The target is the acetoin utilization protein AcuB from a Gammaproteobacteria bacterium.

Target sequence: MITVEDIMTRHPKTLTETATLADARRLMTEFEIRHIPVLSASGMLVGLVTLRDVLAASSSVLDESESARAVHDSHIPLTDVMTETLDLVSPGAGLRDTALLMRNHRHGCLPVLDNDQLVGIITDTDFVEVSIHLLEQLETGEQGDEMADVDNSDGY

Starting minibinder sequence: ETERERRFRELIDAFRDPGVRRLIEDIRRLDDSGDPDARQELREKTAELFEILEEAFFFFFFFN

Modelled complex:
């Protein structure tokens, strides 16, 4: 069975509790990511910050220059904006149940924990990529599937 | 035809189904749009797809 650990993003970019909204925006822009786990000094998962969180917290300065937004955001701790009550999944979780959890709780990203350690994140985009990959493999097999014709036709 | 061969063909046929292909096309379109407001619809269609795929994968993996 294919599980969360087979498709999850390993080694996600993370920030610590001492980071600011500016740090989150910079990291999201630099690496083109929308979700950042937040860790304690001891490495424990304590929250998740999203691009939506960053944009919502910056709404009063969105029309300002980039430097003015950076100054504003540098004064906002991540702990003021991050989500601390998180749904979590294990590496061995099934993909159907994980997709349902994301749909039902409106999460685009779930942290993956193994023995209380963050080992990855799984996102709705991961499911998209798996779906497209599977279709491409089947279409490639269809183009070369002369063995099925031989088996069905009793042919040579 | 063995039970395994029949179930493998069912998996292939599920991906050949115009409804499954349209579902994947919709998922791709919603993802490519980059519209944050479309993400919940994307998640709904993804859950629908993986319900279908789990039925097919269940037969395939348990009888290999």
């Amino acid at each position: 069975m294919i599980t969360v650990e087979d498709i999850m993003t390993r080694h996600p970019k993370t920030l610590t509790e001492t980071a600011t909204l500016a740090d989150a925006r910079r990291l999201m822009t630099e690496f083109e990511i929308r979700h950042i786990p937040v860790l304690s000094a001891s490495g424990m998962l304590v929250g998740l910050v999203t691009l939506r969180d960053v944009l919502a917290a910056s709404s009063s300065v969105l029309d300002e220059s980039e430097s003015a937004r950076a100054v504003h955001d540098s004064h906002i701790p991540l702990t003021d904006v991050m989500t601390e009550t998180l749904d979590l999944v294990s590496p061995g979780a099934g993909l159907r149940d994980t997709a349902l959890l994301m749909r039902n709780h409106r999460h685009g990203c779930l942290p993956v924990l193994d023995n209380d350690q963050l080992v990855g994140i799984i996102t709705d985009t991961d499911f998209v990529e798996v779906s497209i990959h599977l279709l491409e493999q089947l279409e490639t097999g269809e183009q070369g599937d002369e063995m099925a014709d031989v088996d069905n036709s009793d042919g040579y | 035809e063995t039970e395994r061969e029949r179930r493998f063909r069912e998996l292939i046929d599920a991906f050949r189904d115009p409804g499954v292909r349209r579902l994947i096309e919709d998922i791709r379109r919603l993802d490519d749009s980059g519209d944050p407001d479309a993400r919940q619809e994307l998640r709904e269609k993804t859950a629908e797809l993986f319900e279908i795929l789990e039925e097919a994968f269940f037969f395939f993996f348990f009888f290999n």

All structures here are computer models, and the effects on binding are predicted from them rather than measured.

What does E44D+E51T do to the starting binder, our first reference? In the binder's third helix, E44 rests against target R103, and E51 forms a salt bridge with target R96.

Prediction: The mutant is expected to enhance affinity and becomes the reference. D44 still meets R103, while T51 only grazes R96. That salt bridge appears dispensable, but the contacts do not explain the gain, and neither change can be credited alone.

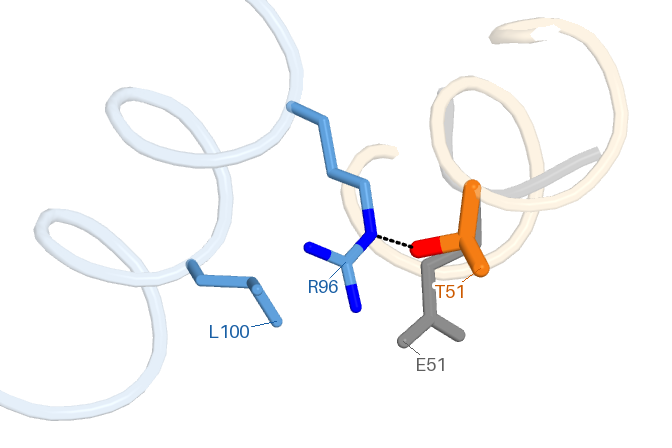
E51T beside target R96 and L100, with the old side chain gray, the new one orange and target residues blue. Each close-up shows one of several predicted models, with close polar atoms joined by dashes; the text counts only contacts that most of the models share.

How does T46I affect binding? Binder T46, also in helix 3, lies against the ring of target F127.

Prediction: Binding is predicted to strengthen greatly, and I46 is carried forward. It keeps the F127 contact and also reaches target D124, although elsewhere binder R16 loses its salt bridge to target E142. A larger, fully nonpolar side chain probably fits beside the aromatic ring better than threonine with its hydroxyl.

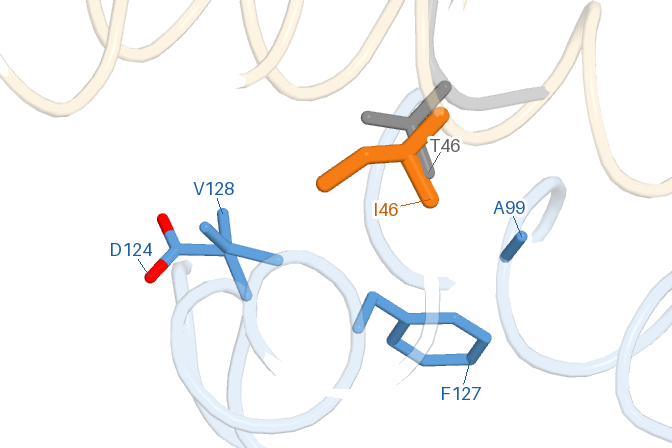
T46I with target A99, D124, F127 and V128.

What follows from R43Y? Binder R43 extends from helix 3 to target M102, H107 and G108 and forms a salt bridge with target D124.

Prediction: This change is expected to reduce affinity sharply, so R43 stays. Tyrosine touches target M102, R103, R106 and D124, but gives up the salt bridge and the contacts with H107 and G108. Binder Q40 also loses its hydrogen bond to the backbone of target R103. The site likely needs a flexible, positive side chain that can pair with D124.

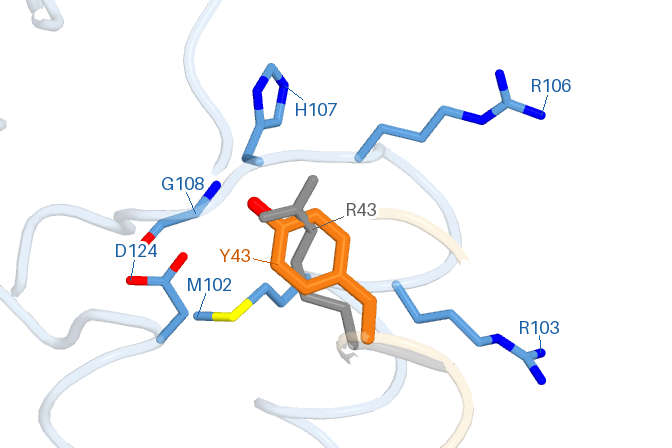
R43Y among target M102, R103, R106, H107, G108 and D124.

What happens with I27M? Binder I27, in helix 2, touches target V128 and S131.

Prediction: The mutant is predicted to strengthen binding and takes over as the reference. M27 retains only the V128 contact, while nearby binder D31 gains a hydrogen bond to target T125 and moves close to the like-charged D124. Flexible methionine may let helix 2 settle differently, though these mixed shifts give no clear explanation.

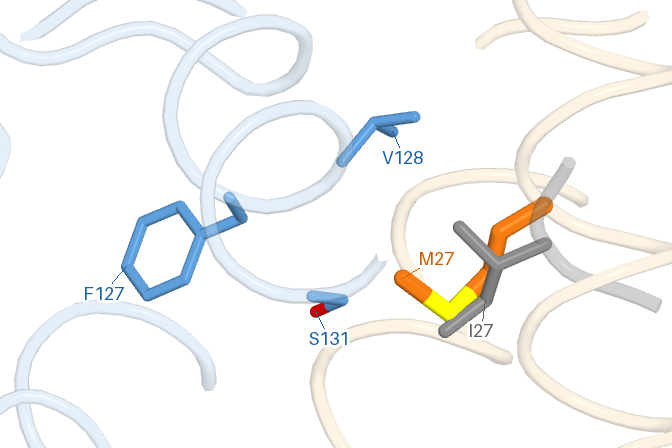
I27M near target F127, V128 and S131.

Does D32E alter binding? Binder D32 sits in helix 2 with no lasting contact to the target.

Prediction: Affinity is expected to stay about the same, and the reference stands. E32 finds no partner either, so carrying the same charge on a longer side chain probably changes little.

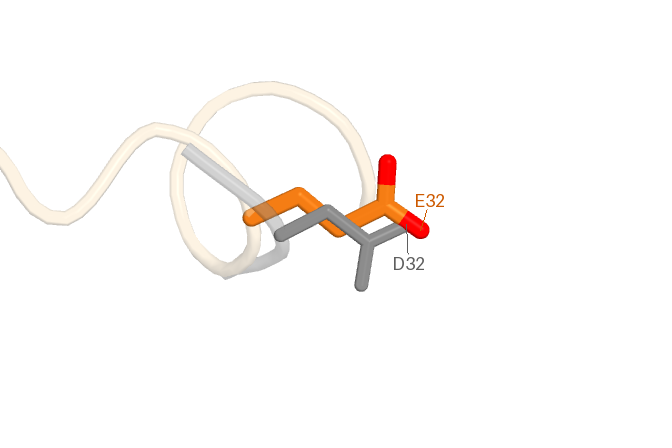
D32E, with no target residue near enough to be drawn.

How does the binder respond to I46L? Its I46 nestles against target D124 and F127.

Prediction: Binding is predicted to weaken severely, and isoleucine is retained. L46 touches the same residues, and binder A47 even gains contact with target L100, so the contacts alone do not account for the loss. Leucine matches isoleucine in size but branches farther from the backbone, which suggests that exact shape matters here.

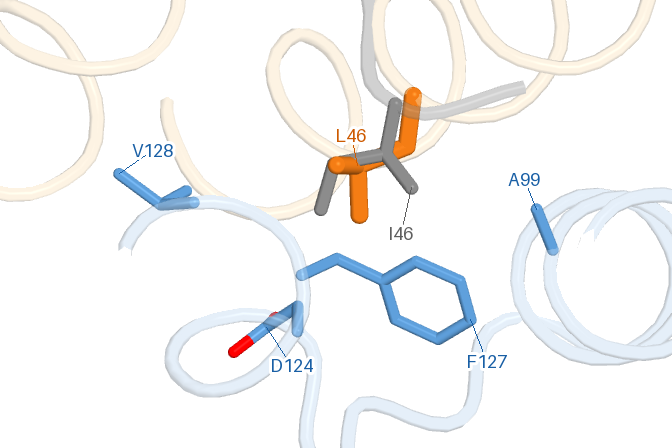
I46L with target A99, D124, F127 and V128.

What is the effect of A47I+E54K? Along helix 3, binder A47 meets target A99 and R103, and binder E54 forms a salt bridge with target R96.

Prediction: The pair is expected to reduce affinity and is dropped. I47 adds contact with target L100, but K54 has no stable partner, and binder R43 no longer packs against target H107 and G108, though it hydrogen-bonds to the H107 backbone. Extra bulk at 47 may disturb the fit, or R96 may repel the lysine. This mutant cannot separate the two.

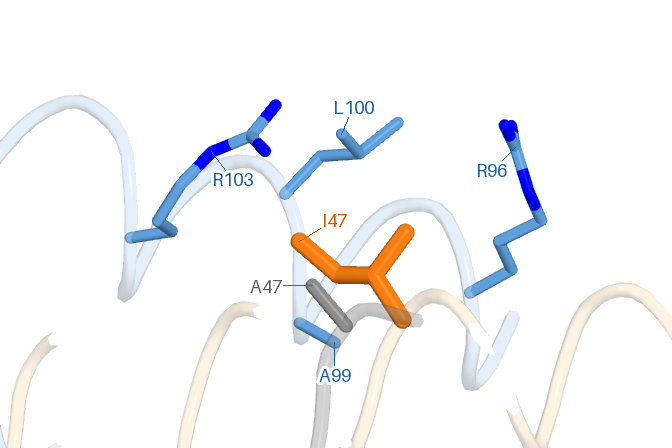
A47I beside target R96, A99, L100 and R103.

What comes of M27Q+L42Y+F61Y? Binder M27 touches target V128, binder L42 in helix 3 touches target D124 and V128, and binder F61, near that helix's end, just brushes target M1.

Prediction: The mutant is predicted to weaken binding greatly and is set aside. The model cannot place it reliably on the target, so its contacts are unknown. Polar groups at 27 and 42 may suit the nonpolar V128 poorly, but no single change can be blamed.

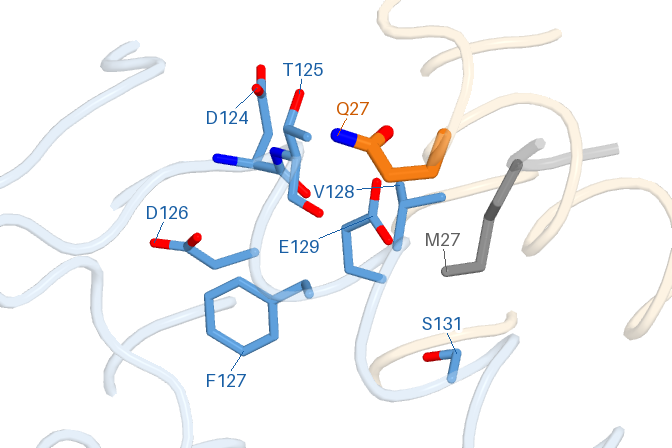
M27Q, overlaid on the reference pose, near target D124, T125, F127, V128 and S131.

How does F50Y fare? Binder F50, in helix 3, lies on a hydrophobic patch formed by target L95, F127 and V130.

Prediction: Little change in binding is expected, so F50 remains. Tyrosine keeps L95 and F127, loses V130 and makes a hydrogen bond to target S131. The new bond may simply offset the lost packing and the cost of taking a hydroxyl out of water.

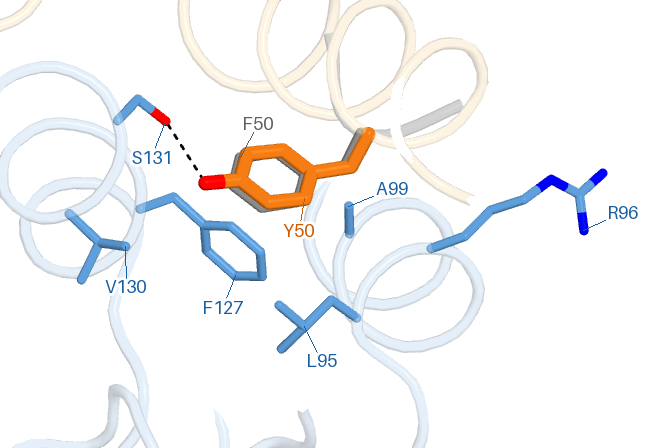
F50Y with target L95, F127, V130 and S131.

What does L42F+I46V do? These binder positions are a helical turn apart, with L42 against target D124 and V128, and I46 against target D124 and F127.

Prediction: A large reduction in affinity is expected, and the reference is kept. F42 has the same partners as leucine, whereas V46 touches only F127, as threonine did. Valine may be too short to fill the site, although crowding by the phenylalanine could also contribute.

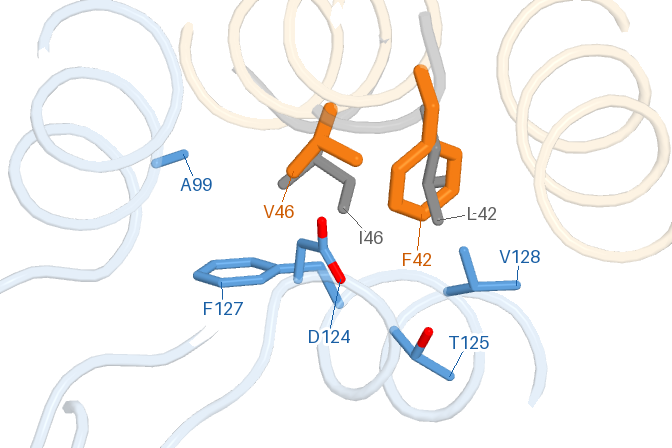
L42F+I46V near target A99, D124, T125, F127 and V128.

What about the charge reversal R7E? Binder R7, in helix 1, has no regular partner on the target in the reference.

Prediction: Binding is predicted to be essentially unchanged, and R7 stays. E7 makes no lasting contact either, which probably explains why the charge matters so little in this pose.

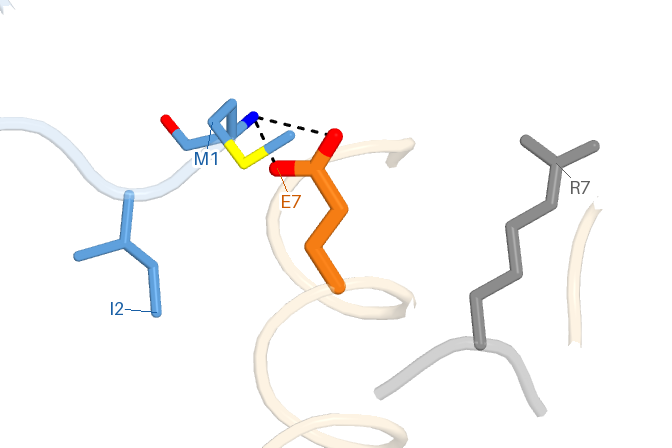
R7E near target M1 and I2, with the old binder overlaid on the new pose.

How do the changes in F15P+G34N+F50I add up? Binder F15, in helix 1, covers target L134, L135 and L138. Binder G34, in a loop, skims target R34, and binder F50 meets target L95, F127 and V130.

Prediction: The net effect on affinity is expected to be negligible, and the mutant is not adopted. P15 loses the leucine patch, but N34 hydrogen-bonds to target R34 and touches target L51. I50 contacts target L95, R96 and F127, and the salt bridge from binder E54 to R96 disappears. Gains at the loop may balance losses elsewhere.

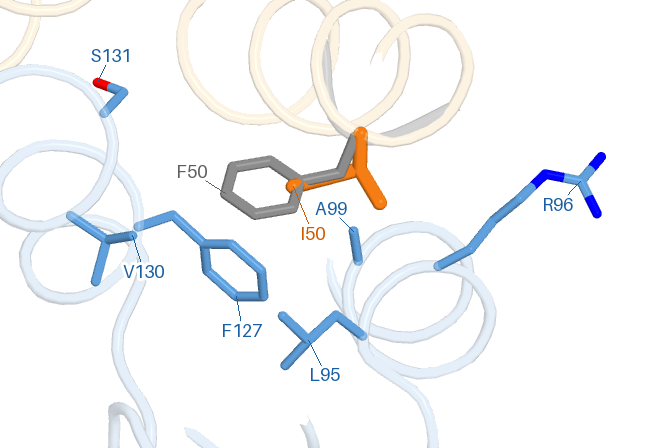
F50I among target L95, R96, F127 and V130.

Does D31N make a difference? Binder D31, in helix 2, hydrogen-bonds to target T125 and touches V128, while lying near the negative charge of target D124.

Prediction: Predicted binding holds about level, leaving the reference in place. N31 preserves the hydrogen bond and the V128 contact without the like-charge pairing. Any repulsion from D124 was presumably mild.

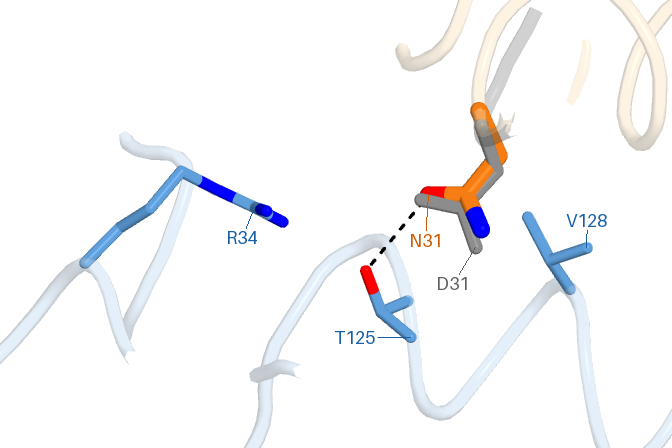
D31N beside target R34, T125 and V128.

What results from F15E+R16K+R28L? In the binder, F15 sits on target L134, L135 and L138, R16 again has a salt bridge to target E142 in the current reference, and R28 in helix 2 leans on target I132.

Prediction: Affinity is expected to be much as before, so none of these is kept. The binder shifts its pose, E15 and K16 lack lasting contacts, and L28 stays on I132. Leucine suits that nonpolar neighbor and may compensate, or positions 15 and 16 may contribute less than their contacts suggest.

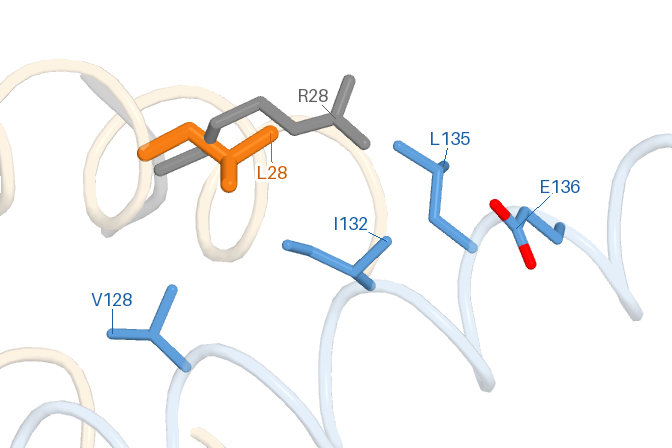
R28L with target V128, I132, L135 and E136.

How does D35S+D44E+T51S compare? Binder D35, in a loop, has no consistent target contact, binder D44 rests against target R103, and binder T51 grazes target R96.

Prediction: No appreciable change in binding is predicted, and the reference carries on. S35 remains free, E44 forms a salt bridge with R103, and S51 hydrogen-bonds to R96. Such polar pairings may earn little because water competes for the same groups.

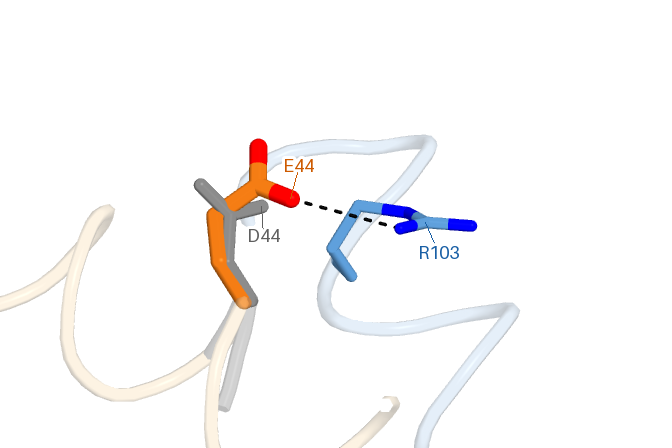
D44E next to target R103.

What does Q40E bring? Binder Q40, early in helix 3, hydrogen-bonds to the backbone of target R103 and lies against target R106.

Prediction: The expected affinity is about equal, and Q40 is retained. Glutamate still touches R106 but cannot donate the hydrogen bond. Either that bond is worth little, or a negative charge near the target's arginines makes up for it.

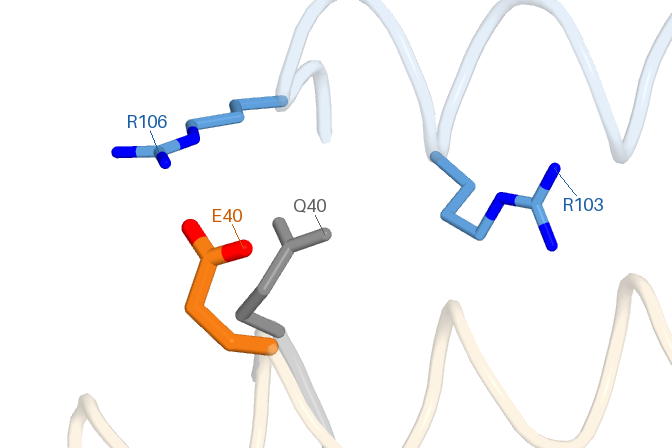
Q40E beside target R103 and R106.

What happens with I24V+D31N+E54H? Binder I24, in helix 2, touches target S131, I132 and L135. Binder D31 hydrogen-bonds to target T125 near D124, and binder E54 forms a salt bridge with target R96.

Prediction: This combination is expected to enhance affinity and becomes the reference. V24 keeps the same partners, N31 keeps the hydrogen bond, and H54 rests against R96 without a salt bridge. In helix 1, binder R4 and R7 now engage target D6, and R7 also touches target I2. Since D31N alone made little difference, the gain probably involves V24, H54 or the combination, perhaps through a subtle reseating of the binder.

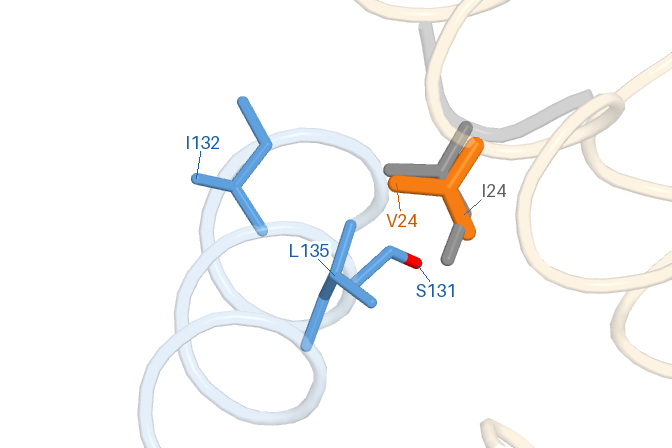
I24V with target S131, I132 and L135.

This last mutant is the best design overall. It carries I24V+M27's parent change I27M, together with D31N+E44D+T46I+E51T+E54H. Its interface is modelled with confidence, and it is predicted to bind far more strongly than the starting binder.

Final sequence: ETERERRFRELIDAFRDPGVRRLVEDMRRLNDSGDPDARQELRDKIAELFTILHEAFFFFFFFN

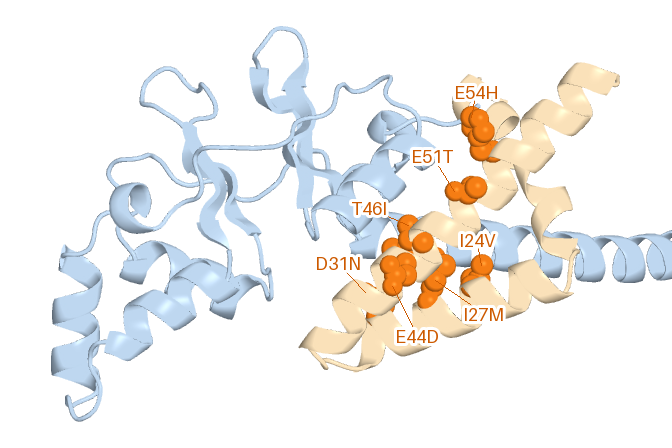
The final complex, with the target pale blue, the binder pale orange and the side chains that differ from the start as orange spheres.

What does this target want from a binder? The predictions favor a close fit around target D124, F127 and V128. The clearest preferences are isoleucine at binder position 46, where even leucine fares far worse, and arginine at 43, pairing with D124 and reaching the target's H107 and G108 loop. Methionine at 27 is favored over isoleucine. The best design completes this surface with binder L42 against V128, a small A47 against target A99, V24 against target I132 and L135, and N31 hydrogen-bonding to target T125. At 50, either phenylalanine or tyrosine serves against target L95 and F127.

Binder helix 1 adds contacts in the final model, with F8, L11, I12 and F15 on the target's N-terminus and the region around its L134, although mutants lacking F15 hold level. Binder positions 32 and 40 tolerate the similar residues tried, and salt bridges to target R96 and R103 appear optional.

The predictions argue against tyrosine at 43 and leucine at 46. They also urge caution with aromatic residues at 42, glutamine at 27, valine at 46, bulk at 47 and lysine at 54, though each of these was seen only alongside other changes.